# Designing a minibinder against bacterial gluconokinase

Target, bacterial gluconokinase: MDFKPSKVVVLIGLSGSGKSFVAQRLAQKLGYTVLRSDEIRKTLAGLNPYQDAKSEFGKGIYTEEMTQKVYRTMVEKAKDIVRKGGKVVLDATFLRNWQRELVLRLFPSAVFVWVWAPEEVVLERLKNRKGDISDATPEVYFKQKERFEPPTELLTTFVIRSDEWEKLIPFLE

Starting minibinder: DERRARILRRLKELYLSVLSSDLDIDIRFEVLEQISEKYNSLIRGGNSDDELDRIEELIDFFEKLIQ

A model of the two together, with the target as the first chain:
Amino acid sequence: MDFKPSKVVVLIGLSGSGKSFVAQRLAQKLGYTVLRSDEIRKTLAGLNPYQDAKSEFGKGIYTEEMTQKVYRTMVEKAKDIVRKGGKVVLDATFLRNWQRELVLRLFPSAVFVWVWAPEEVVLERLKNRKGDISDATPEVYFKQKERFEPPTELLTTFVIRSDEWEKLIPFLE
Amino acid sequence: DERRARILRRLKELYLSVLSSDLDIDIRFEVLEQISEKYNSLIRGGNSDDELDRIEELIDFFEKLIQ
Repeated sequence: MDFKPSKVVVLIGLSGSGKSFVAQRLAQKLGYTVLRSDEIRKTLAGLNPYQDAKSEFGKGIYTEEMTQKVYRTMVEKAKDIVRKGGKVVLDATFLRNWQRELVLRLFPSAVFVWVWAPEEVVLERLKNRKGDISDATPEVYFKQKERFEPPTELLTTFVIRSDEWEKLIPFLE
Repeated sequence: DERRARILRRLKELYLSVLSSDLDIDIRFEVLEQISEKYNSLIRGGNSDDELDRIEELIDFFEKLIQ
């Protein structure tokens, strides 16, 4: 039985796990367009420049309401890309079932990929992010880990380290 | 067929058991990698009886590891 080519790849993983590396490889080698939750969140917050400064202090940009907007926007952008014949990889944490379900409702054949790294590797990566606009810290990592809902609803989810991204190729072409 | 379906069911049960186990987190992920690889291989089909035998042996090993 042959798998049909997938137009939508969904990355799952904690900050520091290597998702962006996988996304870049899929873009470079297989022609996927990358949609990044971090960029979408800043764009949504940038519609109000004063909220950018407030969101760093008051956590407004990271509220449940804003997170819902980010994921809905990401899925709508994916829909437009796929309608035009493109392929998309969704680079976000996708920690919660409801986030993954948003994709499945529109893309039942989306391929989910859970990217992980050993914890000491993740913490080292997060410590070495100097001058980065990312808010990912060890504290954020542990909060994400605490809130993570394993994708038990999606048994076809691949589980890989970022350097194993080539294992995906037979399932995506 | 019935053998393939049974192995898929065992892999599903093993996946869930590993997630709830007391294994070190890095070891859990290494086991989950192998489970996901075998699950997706079986979904693709075309496995020989020897391959199915090896998958069942792997399942037996991991089931004992998490007891």

Every structure and binding outcome here is a computed prediction, and none is a measurement.

## Trial 1

How does the starting design respond to Y15M and F29S?

Prediction: It ranks far worse, and the model cannot place it confidently. In the parent, Tyr15 on helix 1 touches target Thr152 and Leu155, while Phe29 on helix 2 rests against Trp114 and Trp116. Losing either aromatic ring could weaken this packing.

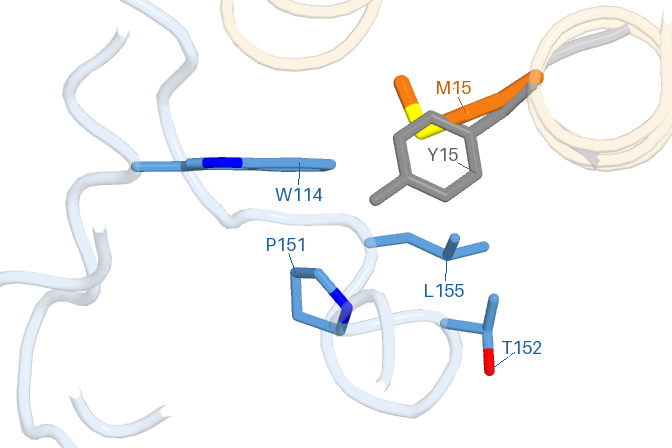
Y15M overlaid on the parent's pose, with the old side chain gray, the new one orange and target Trp114, Pro151, Thr152 and Leu155 blue. The close-ups each come from a single predicted structure, whose polar contacts are dashed; the text follows the consensus of the predictions, so the two can differ.

## Trial 2

What follows from E37R and R44K, both on helix 2?

Prediction: Predicted binding is greatly reduced, with no reliable pose. The parent's Glu37 grazes target Lys167, so arginine there may bring like charges together. The other mutation shortens Arg44, which lies against target Phe3 and Phe171.

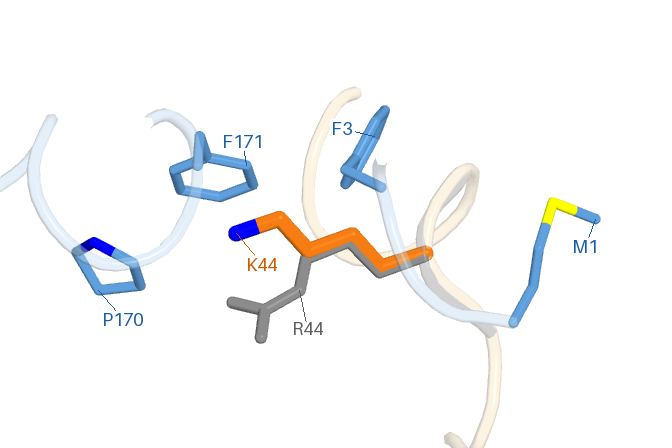
R44K overlaid on the parent's pose, near target Phe3, Pro170 and Phe171.

## Trial 3

What if R44K is paired with I43R?

Prediction: The variant ranks better and becomes the parent. Ile43 only brushed target Met1, whereas the longer Arg43 reaches Phe3 and Leu155 and hydrogen-bonds to the Leu155 backbone. Lys44 keeps Phe171 but leaves Phe3. Since lysine is tolerated here, E37R is the likelier problem in trial 2.

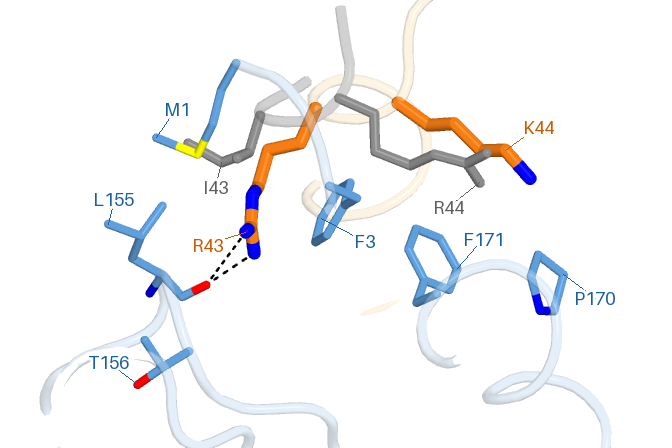
I43R and R44K with target Met1, Phe3, Leu155 and Phe171.

## Trial 4

How do F29I, Y39L and R43K fare together on helix 2?

Prediction: They make a far poorer predicted binder whose position is uncertain. Each shrinks a side chain that touches the target: Phe29 at the two tryptophans, Tyr39 at Leu154, and Arg43 at Phe3 and Leu155. Their effects cannot be separated.

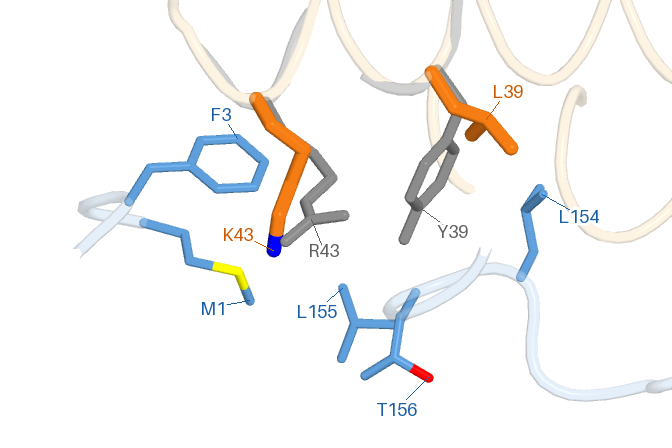
R43K and Y39L overlaid on the parent's pose, near target Phe3, Leu154 and Leu155.

## Trial 5

What happens with F29M and R43E?

Prediction: This variant ranks far worse. Met29 still meets target Trp114 and Trp116, but Glu43 finds no stable contact and the binder shifts. Glutamate is shorter than arginine and cannot donate a hydrogen bond to a backbone carbonyl, which may explain the drop.

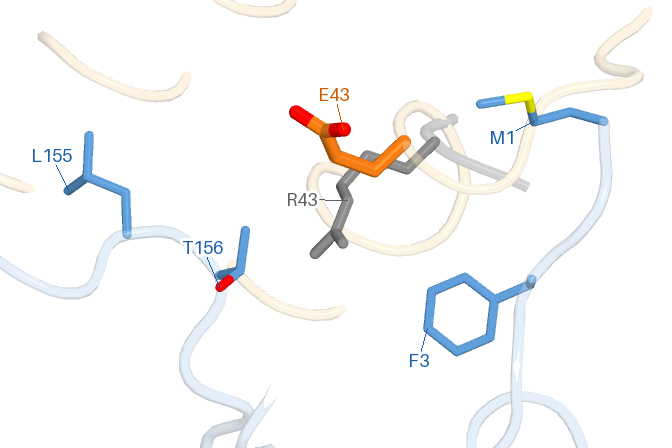
R43E with target Met1, Phe3, Leu155 and Thr156.

## Trial 6

And if F29M comes with N40F?

Prediction: Predicted binding is improved, and both mutations are kept. Asn40, on helix 2, touched target Phe158 and Phe171. Phe40 retains these and adds Phe3, Thr156 and Thr157, plausibly because a large nonpolar ring suits this aromatic patch. Met29 preserves the tryptophan contacts, which points to R43E as the liability in trial 5.

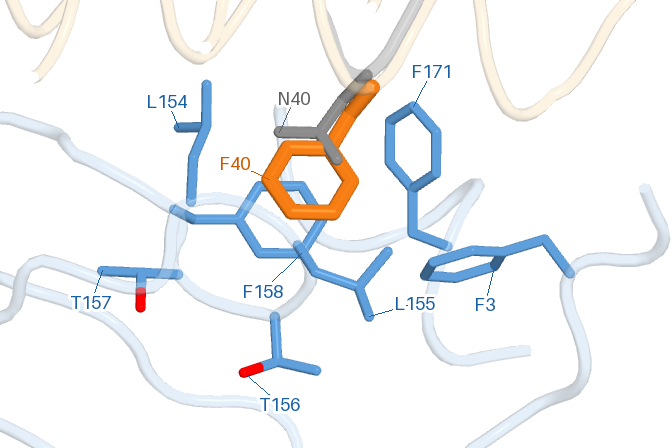
N40F with target Phe3, Thr156, Thr157, Phe158 and Phe171.

## Trial 7

Do E37Y and R43M change the ranking?

Prediction: It is essentially unchanged, so the parent stays. Tyr37 trades a salt bridge to target Lys167 for packing against Phe158, Lys167 and Phe171. Met43 loses arginine's backbone hydrogen bond and only skims target Met1 and Phe3. A gain and a loss may be cancelling.

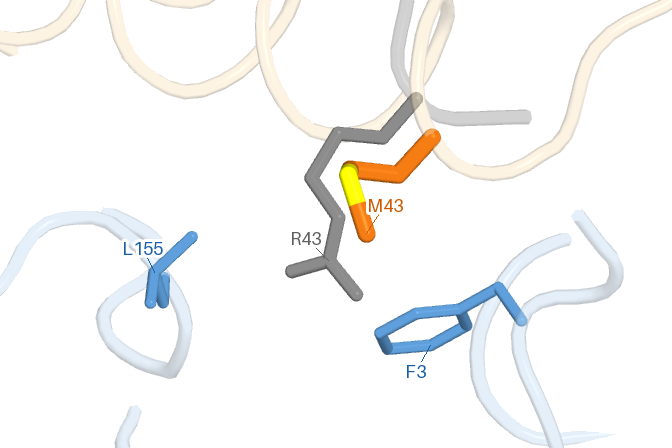
R43M with target Phe3 and Leu155.

## Trial 8

What does E37Y do alongside D26N?

Prediction: The pair ranks better and is carried forward. Tyr37 again covers target Phe158, Lys167 and Phe171, now with Arg43 present. Early in helix 2, Asn26 stays against target Pro118 but lacks aspartate's hydrogen bond to the Glu119 backbone. Removing a negative charge near that glutamate could help, as could the new ring.

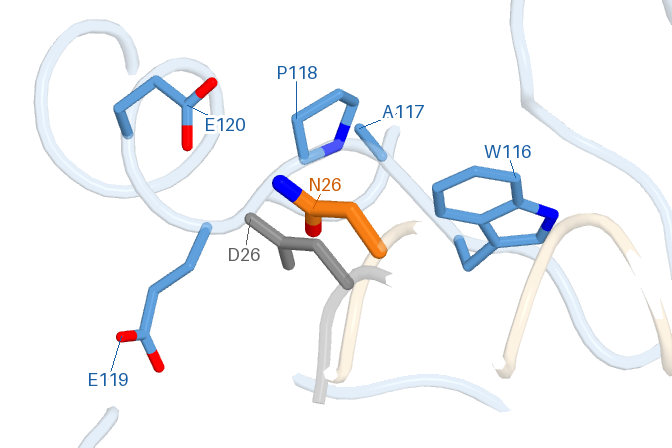
D26N with target Trp116, Pro118, Glu119 and Glu120.

## Trial 9

What is the effect of M29F and E33G?

Prediction: Predicted binding is about the same, and neither is adopted. Phe29 adds target Val159 to the tryptophan contacts. In mid-helix 2, Gly33 gives up hydrogen bonds to target Trp116 and the Arg161 backbone, plus a salt bridge to Lys167. Relief from repulsion by target Glu164, or the added packing, may compensate.

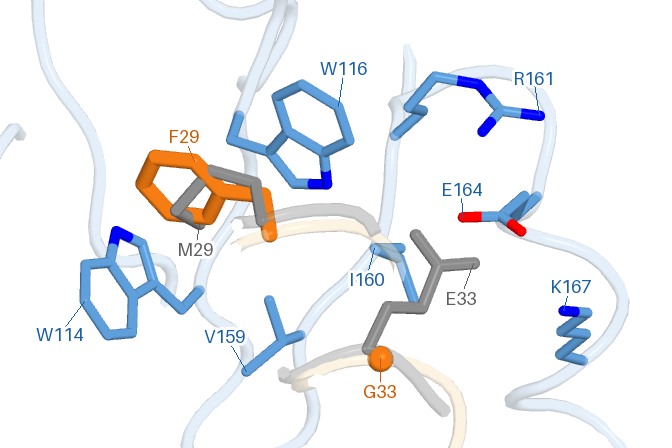
E33G and M29F with target Trp114, Trp116, Val159, Arg161, Glu164 and Lys167.

## Trial 10

How does the parent take A5E, Y15F and N26D?

Prediction: The result ranks worse. Position 5, on helix 1, has no lasting target contact either way. Without its hydroxyl, residue 15 loses a hydrogen bond to the target's Pro151 backbone and moves from Thr152 and Leu154 to Val159. Asp26 regains its bond to the Glu119 backbone but restores the negative charge. No single cause stands out.

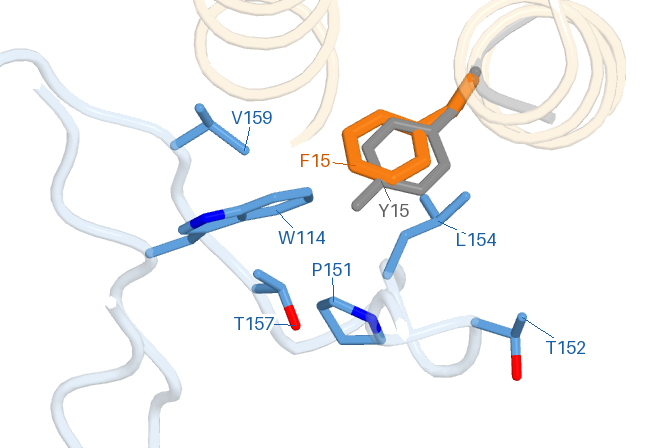
Y15F with target Pro151, Thr152, Leu154 and Val159.

## Trial 11

What comes of M29L and Y37D?

Prediction: By the model, this variant is far less likely to bind. Leu29 still touches both target tryptophans. Asp37 forms a salt bridge with target Lys167 but abandons Phe158 and Phe171, suggesting that a charge pair is a poor substitute for aromatic packing here. The binder's Tyr15 and Glu33 also lose hydrogen bonds.

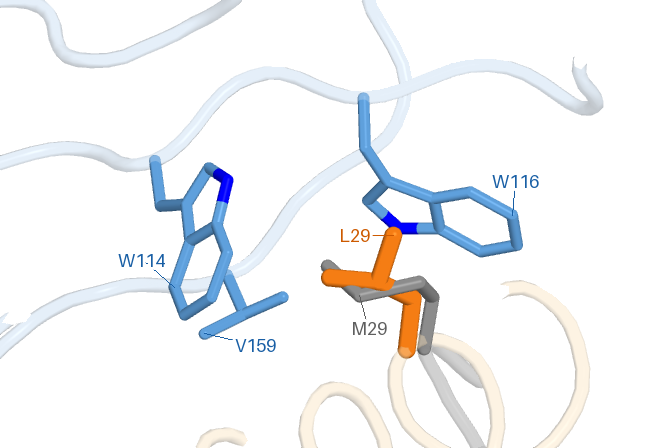
M29L with target Trp114, Trp116 and Val159.

## Trial 12

Where do Y15I and N26H leave the design?

Prediction: It ranks far worse and has no dependable pose. Isoleucine lacks the ring and hydroxyl with which Tyr15 engages target Pro151, Thr152 and Leu154, and histidine adds bulk beside Pro118. As in trial 1, removing the ring at 15 accompanies a large drop, though again with another mutation present.

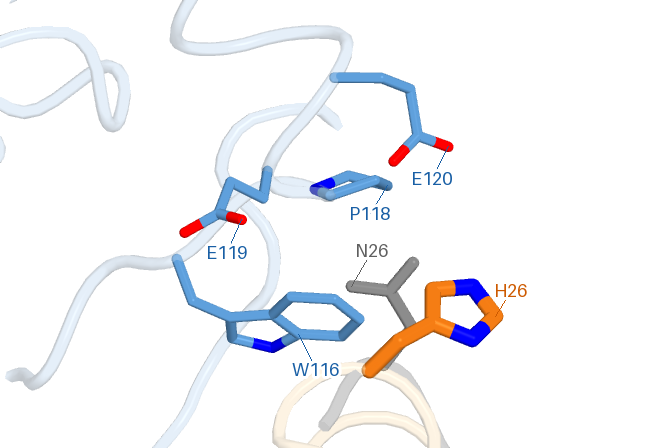
N26H overlaid on the parent's pose, near target Trp116, Pro118 and Glu119.

## Trial 13

What about N26D with M29K?

Prediction: Predicted binding is sharply reduced. Asp26 hydrogen-bonds to the target's Glu119 backbone but leaves Pro118. Lys29 still lies against target Trp114 and Trp116, although bringing a charge into this largely nonpolar spot may be costly. The binder's Tyr15 also loses its backbone hydrogen bond.

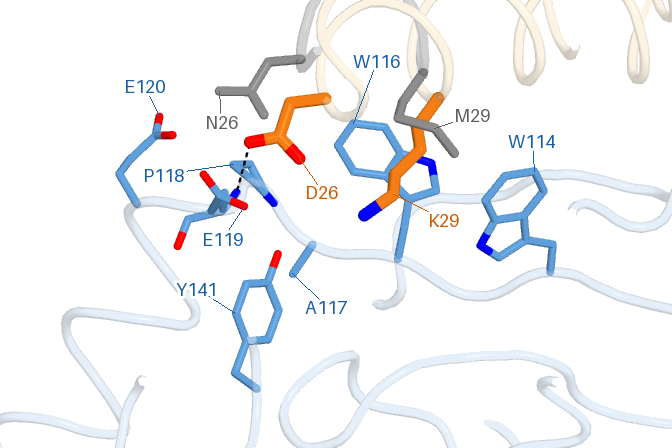
N26D and M29K with target Trp114, Trp116, Pro118 and Glu119.

## Trial 14

How do Y15F, L16P and Y39I perform?

Prediction: They give a better predicted binder, which becomes the parent. Phe15 exchanges target Pro151 and Thr152 for the nonpolar Trp114 and Val159 while keeping Leu154. Pro16 loses leucine's contact with Thr152, and Ile39 holds Leu155 but not Leu154. Proline usually disrupts helices, so it may let helix 1 settle differently. Given trial 10, the value of Phe15 probably depends on the accompanying mutations.

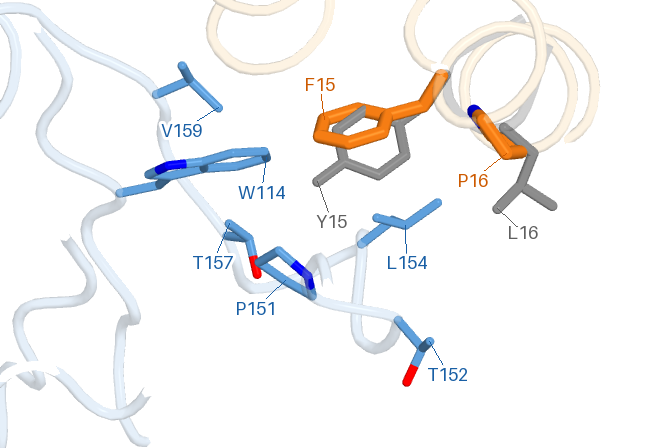
Y15F and L16P with target Trp114, Pro151, Thr152, Leu154 and Val159.

## Trial 15

What results from F15Y and E33I?

Prediction: This combination ranks worse. Tyr15 keeps target Leu154 but loses Trp114 and Val159. Ile33 still touches Val159 and Ile160, without glutamate's bonds to Trp116 and Arg161. Because glycine at 33 was tolerated in trial 9, those bonds may matter less than the lost packing at 15 or isoleucine's branched shape.

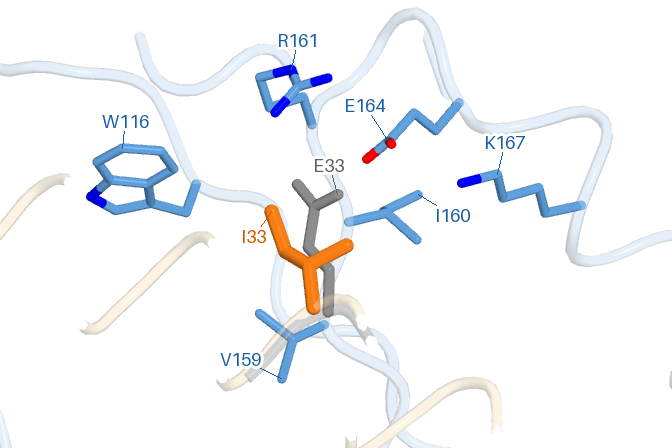
E33I with target Trp116, Val159, Ile160 and Arg161.

## Trial 16

How does the model judge Y37Q and F40Y?

Prediction: It ranks the variant far worse. Gln37 retains target Phe158 but not Phe171. Tyr40 loses the contacts Phe40 has with target Val111 and Thr157, perhaps because its hydroxyl fits poorly in a nonpolar recess. Either loss could contribute.

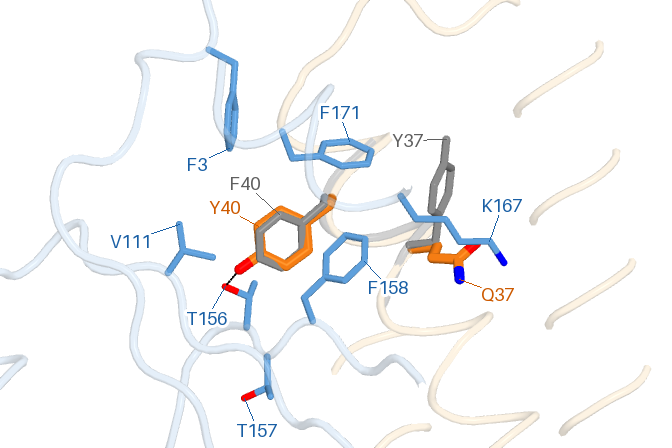
F40Y and Y37Q with target Val111, Thr157, Phe158 and Phe171.

## Trial 17

What do F40L and R43K do?

Prediction: Predicted binding falls steeply. The smaller Leu40 touches the target's phenylalanines but no longer reaches Val111, Thr156 or Thr157. Lys43 hydrogen-bonds to target Thr156 in place of the Leu155 backbone and stops packing against Leu155. Similar chemistry seems insufficient when shape and reach change.

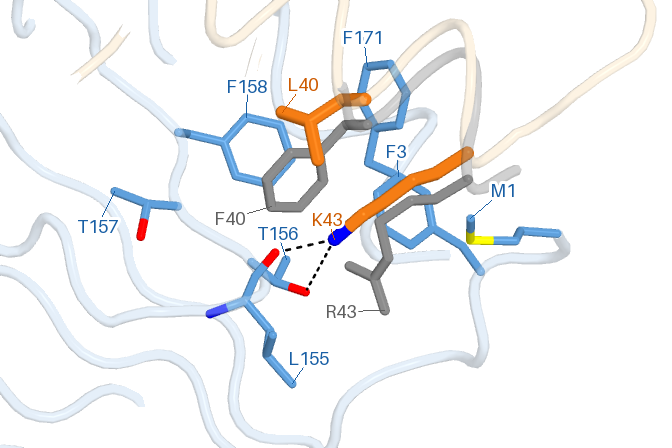
F40L and R43K with target Phe3, Leu155, Thr156, Thr157, Phe158 and Phe171.

## Trial 18

What is the outcome of K12Q and E33G?

Prediction: The variant ranks about level with the parent, which is retained. On helix 1, Gln12 only grazes target Leu155, where Lys12 packed. Gly33 sheds glutamate's polar contacts, while the binder's Glu30 takes over the salt bridge to target Arg161. As in trial 9, Glu33 appears replaceable despite its many contacts.

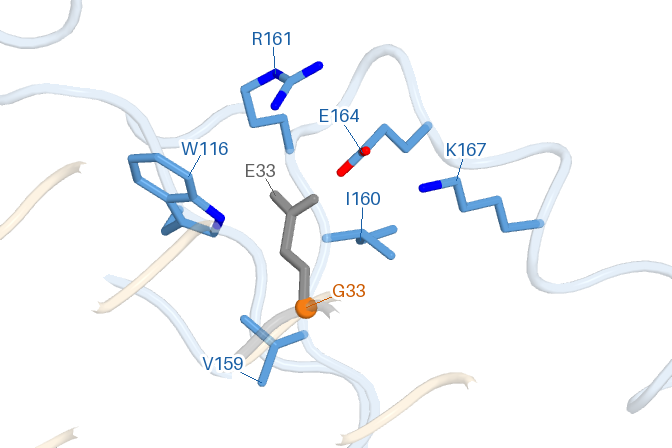
E33G with target Trp116, Val159, Arg161 and Glu164.

## The final design

The best design comes from trial 14 and carries Y15F, L16P, D26N, F29M, E37Y, Y39I, N40F, I43R and R44K. It ranks far better than the start, and its interface is predicted with confidence.

Final sequence: DERRARILRRLKELFPSVLSSDLDINIRMEVLEQISYKIFSLRKGGNSDDELDRIEELIDFFEKLIQ

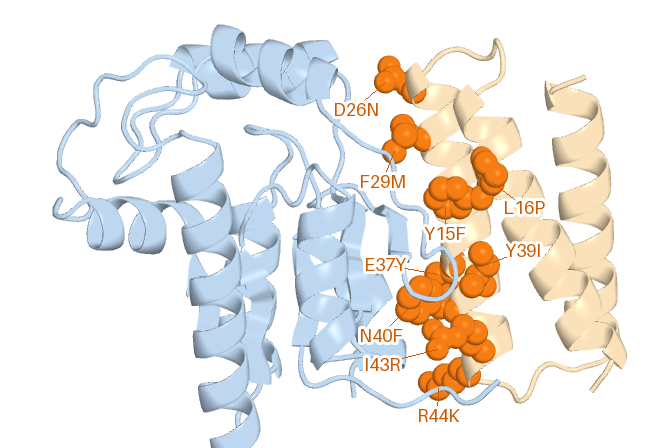
The final complex, with the target pale blue, the binder pale orange and side chains that differ from the start as orange spheres.

## What this target wants

The predictions favor nonpolar packing on two target patches, although mutations always came in groups and individual roles remain inferences. At the patch around Phe3, Phe158 and Phe171, the preferred binder has phenylalanine at 40 and tyrosine at 37. Beside them, arginine at 43 reaches the target's Leu155 backbone, and lysine suffices at 44.

At the patch around Trp114, Trp116 and Val159, the model favors an aromatic ring at binder position 15 and methionine or phenylalanine at 29, supported by the unchanged Leu19 and Leu32. Between the patches, Ser36 hydrogen-bonds to the target's Val159 backbone. Neutral asparagine appears preferable at 26, while position 33 accepts glutamate or glycine.

The predictions argue against removing the ring at 15, placing serine or lysine at 29, giving up Tyr37 for a charged or small polar residue, swapping Phe40 for leucine or tyrosine, and replacing Arg43 with glutamate or lysine. An added salt bridge or hydrogen bond does not reliably make up for lost packing.